# Nanobody swaps against a DnaD domain protein

A single isoleucine on the target meets the framework, CDR1 and CDR3 of the starting nanobody at once. It lies on a helix of a DnaD domain protein from Halalkalibacter, in a site that mixes hydrophobic and charged side chains. All structures and binding effects here are computed, and only experiments could confirm them.

Target sequence: MDLQQNQRKDSVTGLSEEEKVINYYETITLEKLLKERYEGSKLVKEDLEMIQELQSNFKLPDPVIKVLIDFVFITQDFQLPKFRIDQIASDWSRKKVSTVKQAMEFAKSELDYSRR

Starting nanobody: QVQLQESGGGLVQAGGSLRVSCAASGRTFNVLATAWFRQAPGKEREFLAAMARDGETDYGDSVRGRFTISRDYAKNSVDLQLDGLRPEDTAVYYCAADIFWGSLRDPEEADYWGQGTQVTVSS

Folding the sequences together gives this model.
């Protein structure tokens, strides 16, 4: 077995870029995440209600919810359309998505499929 | 959908400098891992520089010390400063981005690509 990896790890922490992203979602609060994404724009009441509904209607761990929110933000141009949120949340609940890594993998798969 | 748009290409004399910029539509760019690649005719895309989501930078061997990747928060862009340009640097320069993770040294891992901006270095 001889896999020459060009993946770079941070020499200070020893974490790969993937591991750093996983740690980010596991440690950031939802409040801080929203503040970072809405910088320069106002967080509207409807978006907050959507997020609260997401948290209450689906049995997804909090870090997974943060990945879901970011995925929708990135792919929907800073919008949180309820249909898209509910579609993904329902799918991930059915698949029992329970970790940040799983959520990131399923989001990437969803992105690849939707671009066909 | 995220759309990446490069700008700042052009014609420059050898030894000169140029700044190319990559902006994302919809202001989501600052949450993406980003990288710059280039492609000359008949060649594969070559990795130049990457910026991780946390701001850490990585450079390809051919450009280390000459090119500088940076993030401009006011413009919501990731820029590549091209110094000490040579005719061999003539290529289309592409911005790429990745939603969550991965080393963007491998172009197959990019989720989004710009259309490219031409840089031409005359002797």
């Amino acid at each position: 077995m001889d896999l020459q990896q060009n993946q770079r790890k941070d020499s200070v922490t020893g974490l790969s870029e993937e591991e750093k992203v996983i740690n980010y979602y596991e440690t950031i609060t939802l409040e801080k995440l929203l503040k970072e994404r809405y910088e320069g724009s106002k967080l509207v009441k409807e978006d907050l209600e959507m997020i609260q509904e997401l948290q209450s209607n689906f049995k997804l761990p909090d870090p997974v919810i943060k990945v879901l929110i970011d995925f929708v933000f990135i792919t929907q141009d800073f919008q949180l359309p309820k249909f898209r949120i509910d579609q993904i949340a329902s799918d991930w609940s059915r698949k029992k998505v329970s970790t940040v890594k799983q959520a990131m993998e399923f989001a990437k798969s969803e992105l690849d499929y939707s671009r066909r | 959908q995220v759309q990446l748009q490069e700008s700042g290409g052009g014609l420059v004399q050898a030894g000169g400098s140029l700044r190319v910029s990559c902006a994302a539509s919809g202001r989501t760019f600052n949450v993406l891992a980003t990288a710059w690649f280039r492609q000359a005719p008949g060649k594969e895309r070559e990795f130049l520089a990457a910026m991780a989501r946390d701001g850490e930078t990585d450079y390809g061997d051919s450009v280390r010390g000459r090119f500088t990747i940076s993030r401009d928060y006011a413009k919501n862009s990731v820029d590549l400063q091209l110094d000490g340009l040579r005719p061999e640097d003539t290529a289309v320069y592409y911005c790429a981005a990745d939603i969550f993770w991965g080393s963007l040294r491998d172009p197959e891992e990019a989720d989004y690509w710009g259309q490219g901006t031409q840089v031409t270095v005359s002797s």

Numbering runs sequentially along each chain rather than following an antibody scheme. Each step modifies the current lead, the best design so far, and is compared with it.

## 1. Ala52 to Thr, Asp98 to Ala

Swapping Ala52 to Thr in CDR2 and Asp98 to Ala in CDR3 is predicted to be advantageous. The larger threonine rests against target Glu17, which alanine only grazed. Ala98 gives up a salt bridge to target Lys108, but the backbones of binder Ile99 and Trp101 now hydrogen-bond to that lysine, perhaps compensating. Both swaps carry forward, with neither tested alone.

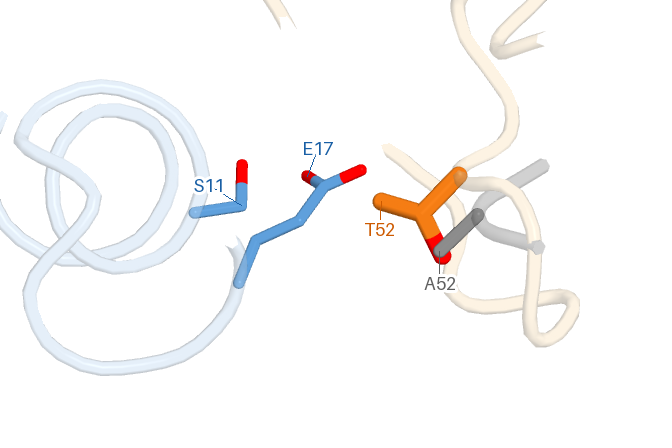
Ala52 to Thr near target Ser11 and Glu17, with the old side chain gray, the new one orange and target residues blue. In every panel, a dashed line is a polar contact in that particular model; the discussion ignores those that don't recur across predictions.

## 2. Arg105 to Phe, Tyr112 to Asn

With Arg105 to Phe and Tyr112 to Asn, both in CDR3, the modelled interaction gets far weaker. No reliable binding arrangement emerges. Arg105 had only brushed target Arg8, while Tyr112 lay against target Leu111 and Arg115. Losing that ring could matter, as could replacing a charge with a hydrophobic group. Both are dropped.

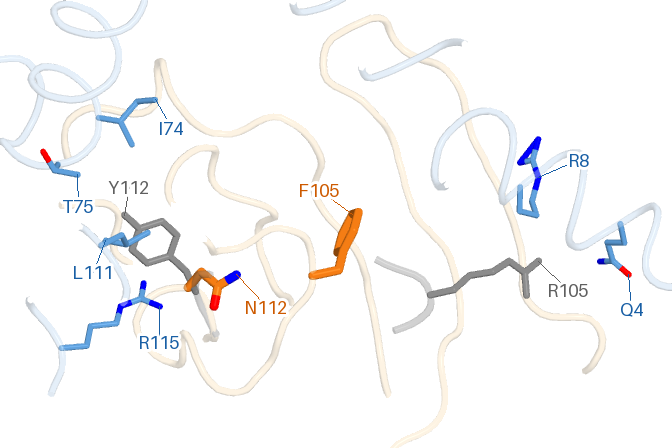
Arg105 to Phe and Tyr112 to Asn, overlaid on the earlier pose near target Arg8, Leu111 and Arg115.

## 3. Asp58 to Asn, Ala98 to Pro

Asp58 to Asn in CDR2 and Ala98 to Pro in CDR3 are predicted to be tolerated, with no real gain. Neutral asparagine loses the salt bridge to target Arg8 and only skims Asp10, suggesting that this bridge is dispensable. Proline, like alanine, hardly reaches target Lys108. The current lead stands.

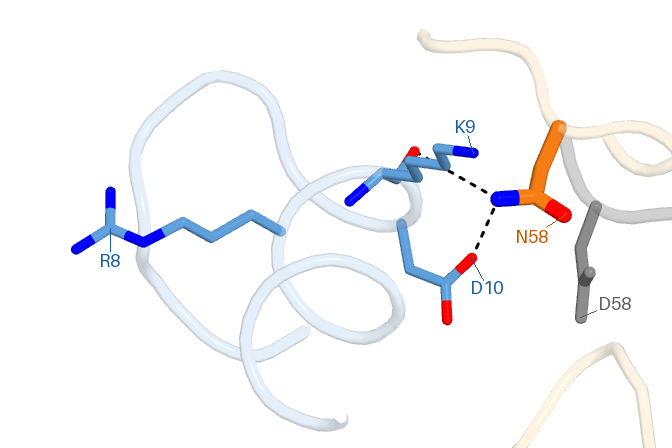
Asp58 to Asn beside target Arg8, Lys9 and Asp10.

## 4. Ile99 to Asp, Trp101 to Asn

The CDR3 variant with Ile99 to Asp and Trp101 to Asn is expected to be a much weaker binder. It cannot be placed on the target with confidence. Ile99 had nestled among target Phe71, Ile74, Lys108 and Leu111, and Trp101 against Glu17, Glu18 and Met104. Forcing a carboxylate into the largely hydrophobic surroundings of position 99 is a plausible cause, though the swaps are not separated. Neither is kept.

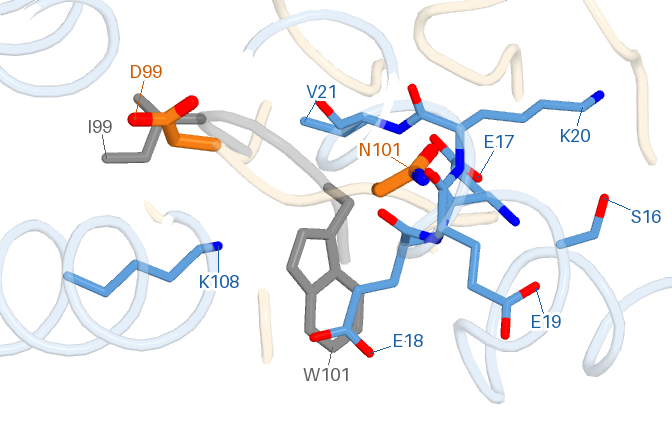
Ile99 to Asp and Trp101 to Asn, overlaid on the earlier pose near target Glu17, Glu18, Val21 and Lys108.

## 5. Asp111 to Arg

Asp111 to Arg, in CDR3, gives a poorer predicted binder. The aspartate formed a salt bridge with target Lys108, touched Leu111 and hydrogen-bonded through its backbone to Arg115. Arginine loses these, brings its positive charge beside Arg115, and the nanobody shifts. This spot appears to favor an acid despite nearby target Asp112, so the aspartate stays.

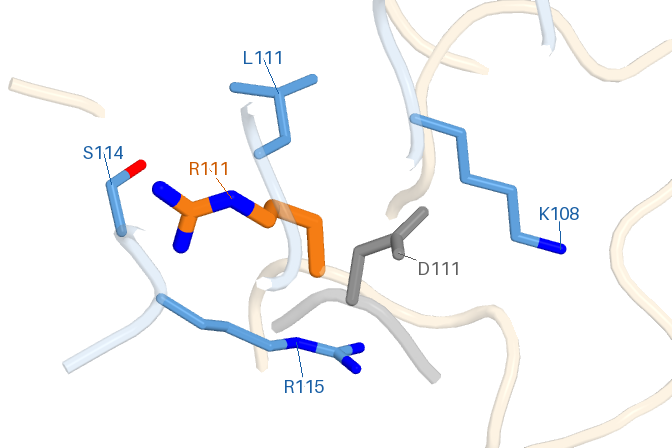
Asp111 to Arg among target Lys108, Leu111 and Arg115.

## 6. Arg27 to Lys

Changing Arg27 to Lys in CDR1 leaves predicted binding about the same. Arginine hydrogen-bonded to the backbone of target Arg37 and Tyr38 and leaned on Tyr38, Glu39 and Phe78. Lysine keeps only the Glu39 contact, so the rest seems to add little. The swap is not adopted.

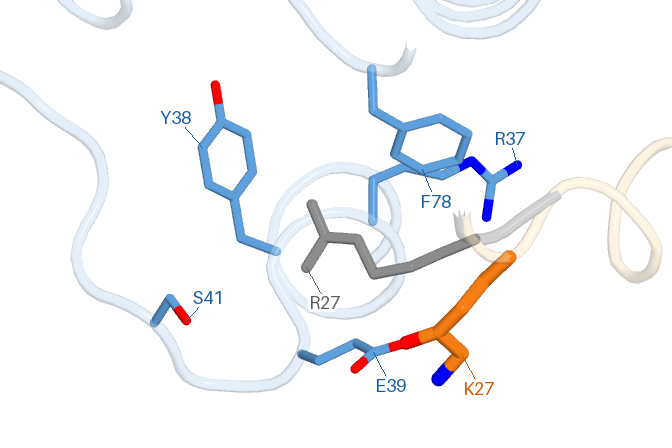
Arg27 to Lys near target Arg37, Tyr38, Glu39 and Phe78.

## 7. Ala33 to Arg, Ile99 to Phe

Ala33 to Arg in CDR1 with Ile99 to Phe in CDR3 makes little difference to the modelled interaction. Arginine engages target Glu17 no more than alanine did. Phenylalanine keeps target Phe71 and Ile74 and reaches Val67, Asp70 and Ala107, but loses Lys108 and Leu111. The pose moves, and binder Phe100 leaves target Tyr25 and Val67. The larger ring apparently trades one set of contacts for another, and the current lead remains.

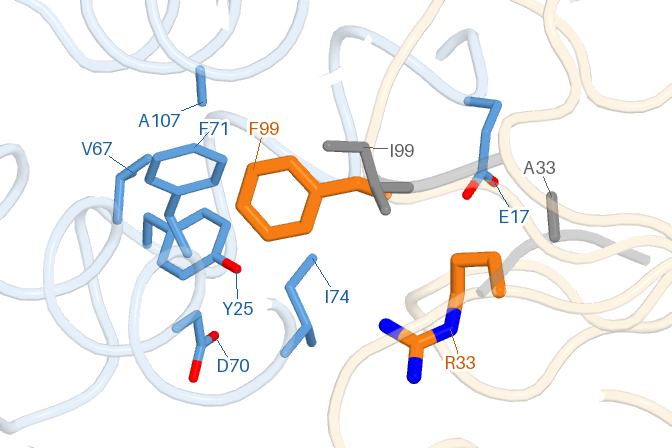
Ile99 to Phe and Ala33 to Arg, with target Glu17, Val67, Phe71, Ile74 and Ala107.

## 8. Val31 to Ile, Ser103 to Thr

With Val31 to Ile in CDR1 and Ser103 to Thr in CDR3, the modelled interaction gets stronger. Isoleucine retains valine's contacts with target Arg37 and Ile74 and extends to Asp70. Thr103 just brushes target Gln7, where serine had no consistent partner. Fuller packing at position 31 may explain the gain, but neither swap is isolated. Both join the current lead.

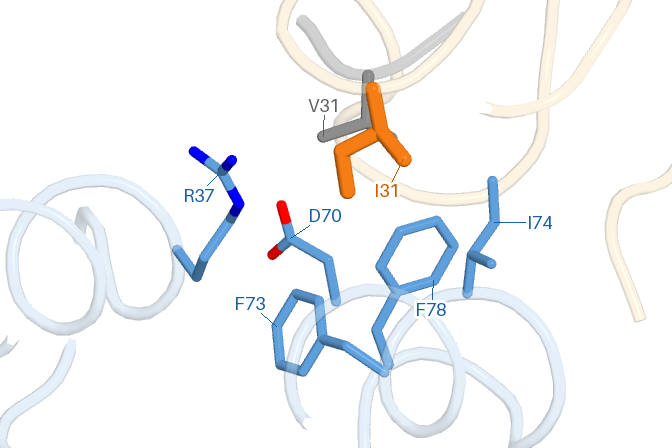
Val31 to Ile near target Arg37, Asp70 and Ile74.

## 9. Arg27 to Ala, Ile31 to Leu

The CDR1 pair Arg27 to Ala and Ile31 to Leu is predicted to be tolerated, without improvement. Alanine removes the salt bridge that Arg27 makes to target Glu39 in this lead. Leucine holds target Arg37 and Ile74 while exchanging Asp70 for Phe78, so either aliphatic shape seems to fit. Neither swap carries forward.

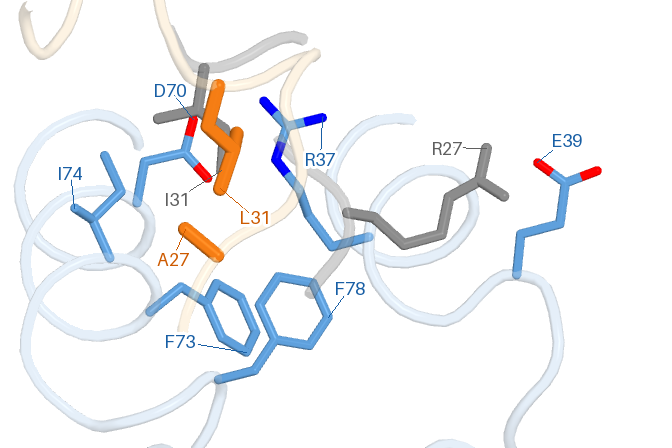
Ile31 to Leu and Arg27 to Ala near target Arg37, Glu39, Ile74 and Phe78.

## 10. Asn30 to Arg, Gly102 to Leu

Predicted binding holds level after Asn30 to Arg in CDR1 and Gly102 to Leu in CDR3. Both original residues made only glancing contact. Arginine now forms a salt bridge with target Glu39 and leucine lies against Lys20. Meanwhile binder Gln1 and Val2 lose target Thr75 and Ile74, possibly cancelling the gains. The current lead is unchanged.

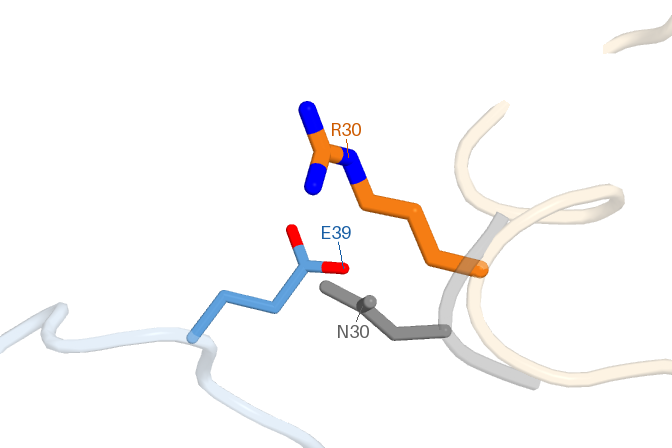
Asn30 to Arg beside target Glu39, with the old binder overlaid on the new pose.

## 11. Ile31 to Val, Asp111 to Phe

Returning Ile31 to Val in CDR1 and swapping Asp111 to Phe in CDR3 is predicted to be damaging. In a shifted pose, valine keeps isoleucine's partners and adds target Phe73 and Phe78. Phenylalanine spreads over target Lys108, Leu111, Asp112 and Arg115 but cannot form the salt bridge. That loss is the likelier cause, given step 5, though valine may contribute. Both are discarded.

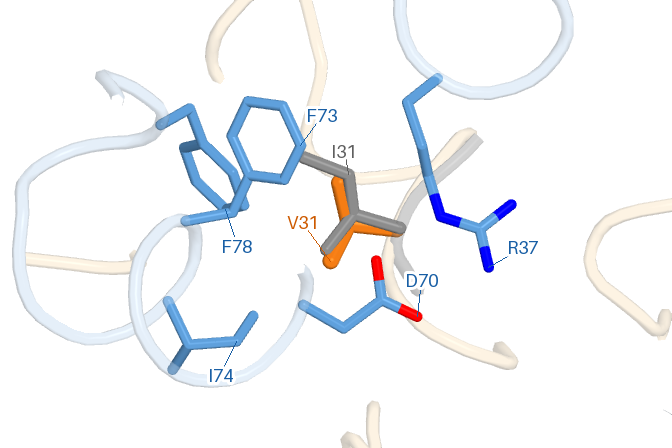
Ile31 to Val near target Arg37, Phe73, Ile74 and Phe78, with the old binder overlaid on the new pose.

## 12. Asn30 to Gly, Trp101 to Gly

Asn30 to Gly in CDR1 and Trp101 to Gly in CDR3 together are predicted to be neutral. Gly30 gains a backbone hydrogen bond to target Arg37. Gly101 gives up tryptophan's contacts with target Glu17, Glu18 and Met104 and its backbone bond to Lys108. Those may be worth little, or Gly30 may offset their loss. The current lead stays.

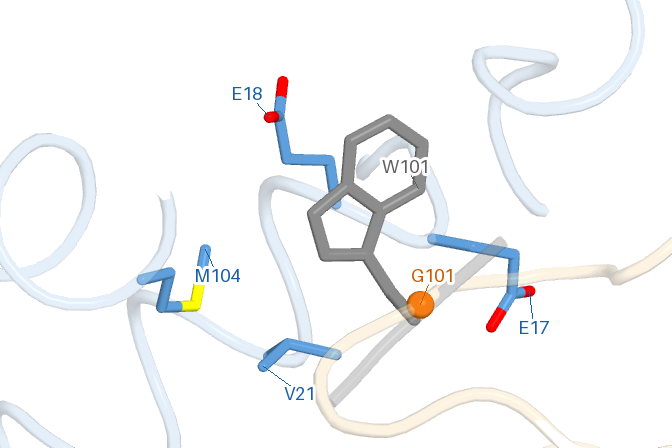
Trp101 to Gly near target Glu17, Glu18, Val21 and Met104.

## 13. Phe100 to Met, Tyr112 to Met

With Phe100 to Met and Tyr112 to Met in CDR3, the modelled interaction is essentially unchanged. Flexible, hydrophobic Met100 keeps target Val67, Met104 and Ala107, trading Tyr25 for Phe71. Met112 only grazes target Leu111 and Arg115, where tyrosine sat firmly. Neither position seems to require an aromatic ring, but the swaps are not retained.

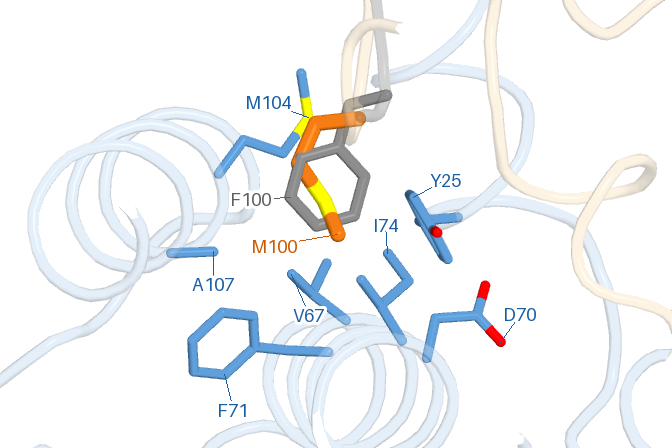
Phe100 to Met among target Tyr25, Val67, Phe71, Met104 and Ala107.

## 14. Trp101 to Ser

The variant with Trp101 to Ser, in CDR3, is expected to be a stronger binder. Serine sheds tryptophan's contacts with target Glu17, Glu18, Met104 and Lys108 and scarcely reaches Val21. Elsewhere, binder Phe100 gains target Lys108, Ile31 gains Phe73 and Arg53 gains Tyr24. Removing bulk may let the loops settle better, although the contacts do not explain why glycine brought no gain in step 12. Ser101 enters the current lead.

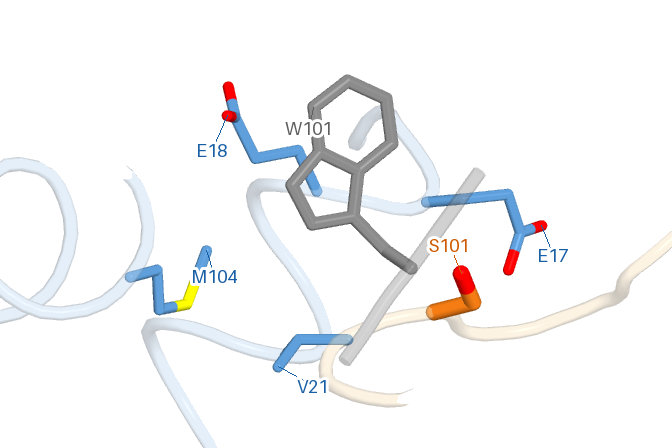
Trp101 to Ser near target Glu17, Glu18, Val21 and Met104.

## 15. Ser101 to Gly, Gly102 to Asp

Ser101 to Gly and Gly102 to Asp, neighbors in CDR3, yield a poorer predicted binder. Position 101 still only skims target Val21. Asp102 presses against target Glu17 and Lys20, which glycine largely left clear, without forming a salt bridge. An acid beside Glu17 may be unfavorable, or glycine at 101 may loosen the loop. Both are set aside.

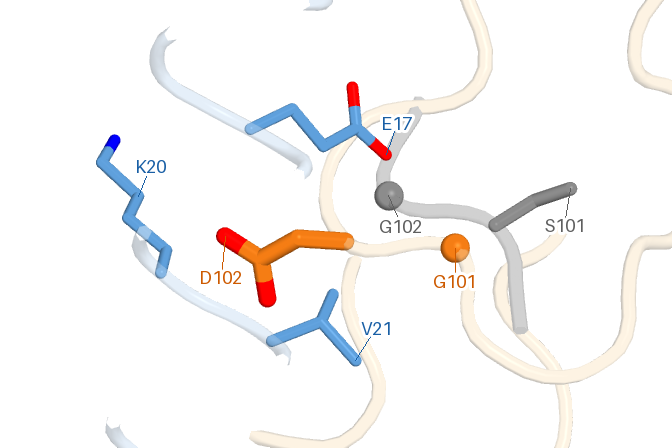
Gly102 to Asp and Ser101 to Gly near target Glu17, Lys20 and Val21.

## 16. Thr28 to Ser, Asp111 to Tyr

After Thr28 to Ser in CDR1 and Asp111 to Tyr in CDR3, the modelled interaction gets weaker. Position 28 stays in faint contact with target Phe78. Tyrosine touches target Lys108, Leu111 and Asp112 and keeps the backbone bond to Arg115, but the salt bridge disappears, as does binder Ile99's backbone bond to Lys108. Losing the acid is again the probable cause, though it is not isolated here. Neither swap is kept.

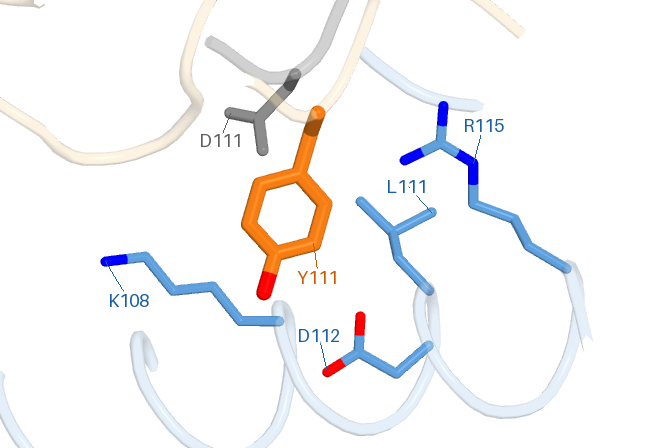
Asp111 to Tyr among target Lys108, Leu111, Asp112 and Arg115.

## The resulting design

The best design comes from step 14 and carries Val31 to Ile, Ala52 to Thr, Asp98 to Ala, Trp101 to Ser and Ser103 to Thr. It is expected to be a much stronger binder than the start, with moderate confidence in its modelled interface.

Final nanobody: QVQLQESGGGLVQAGGSLRVSCAASGRTFNILATAWFRQAPGKEREFLAAMTRDGETDYGDSVRGRFTISRDYAKNSVDLQLDGLRPEDTAVYYCAAAIFSGTLRDPEEADYWGQGTQVTVSS

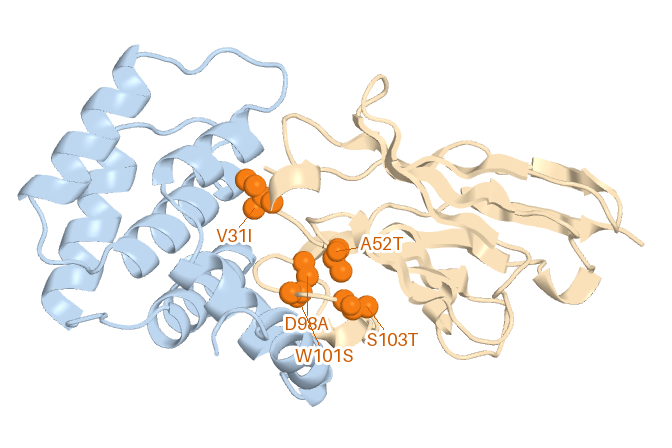
The final complex, with the target pale blue, the binder pale orange and side chains that differ from the start as orange spheres.

## What the target wants

The predictions favor a hydrophobic center. Binder Ile31 covers target Ile74, Phe73 and Phe78, Ile99 lies against Ile74 and Lys108, and Phe100 sits among Tyr25, Val67, Met104 and Ala107. Leucine at 31, phenylalanine at 99 and methionine at 100 each appear tolerated in paired swaps.

Beside this center, the predictions favor aspartate at binder position 111, paired with target Lys108. Every replacement tried loses that salt bridge and gives a weaker predicted binder, even when an aromatic ring adds contact. At 101 they prefer small, polar serine to tryptophan. Salt bridges from binder positions 27, 30 and 58 appear optional.

Above all, the predictions argue against a positive charge at binder position 111. Aspartate at 99 or 102, phenylalanine at 105 and asparagine at 112 also deserve caution, though each was tried only alongside another swap.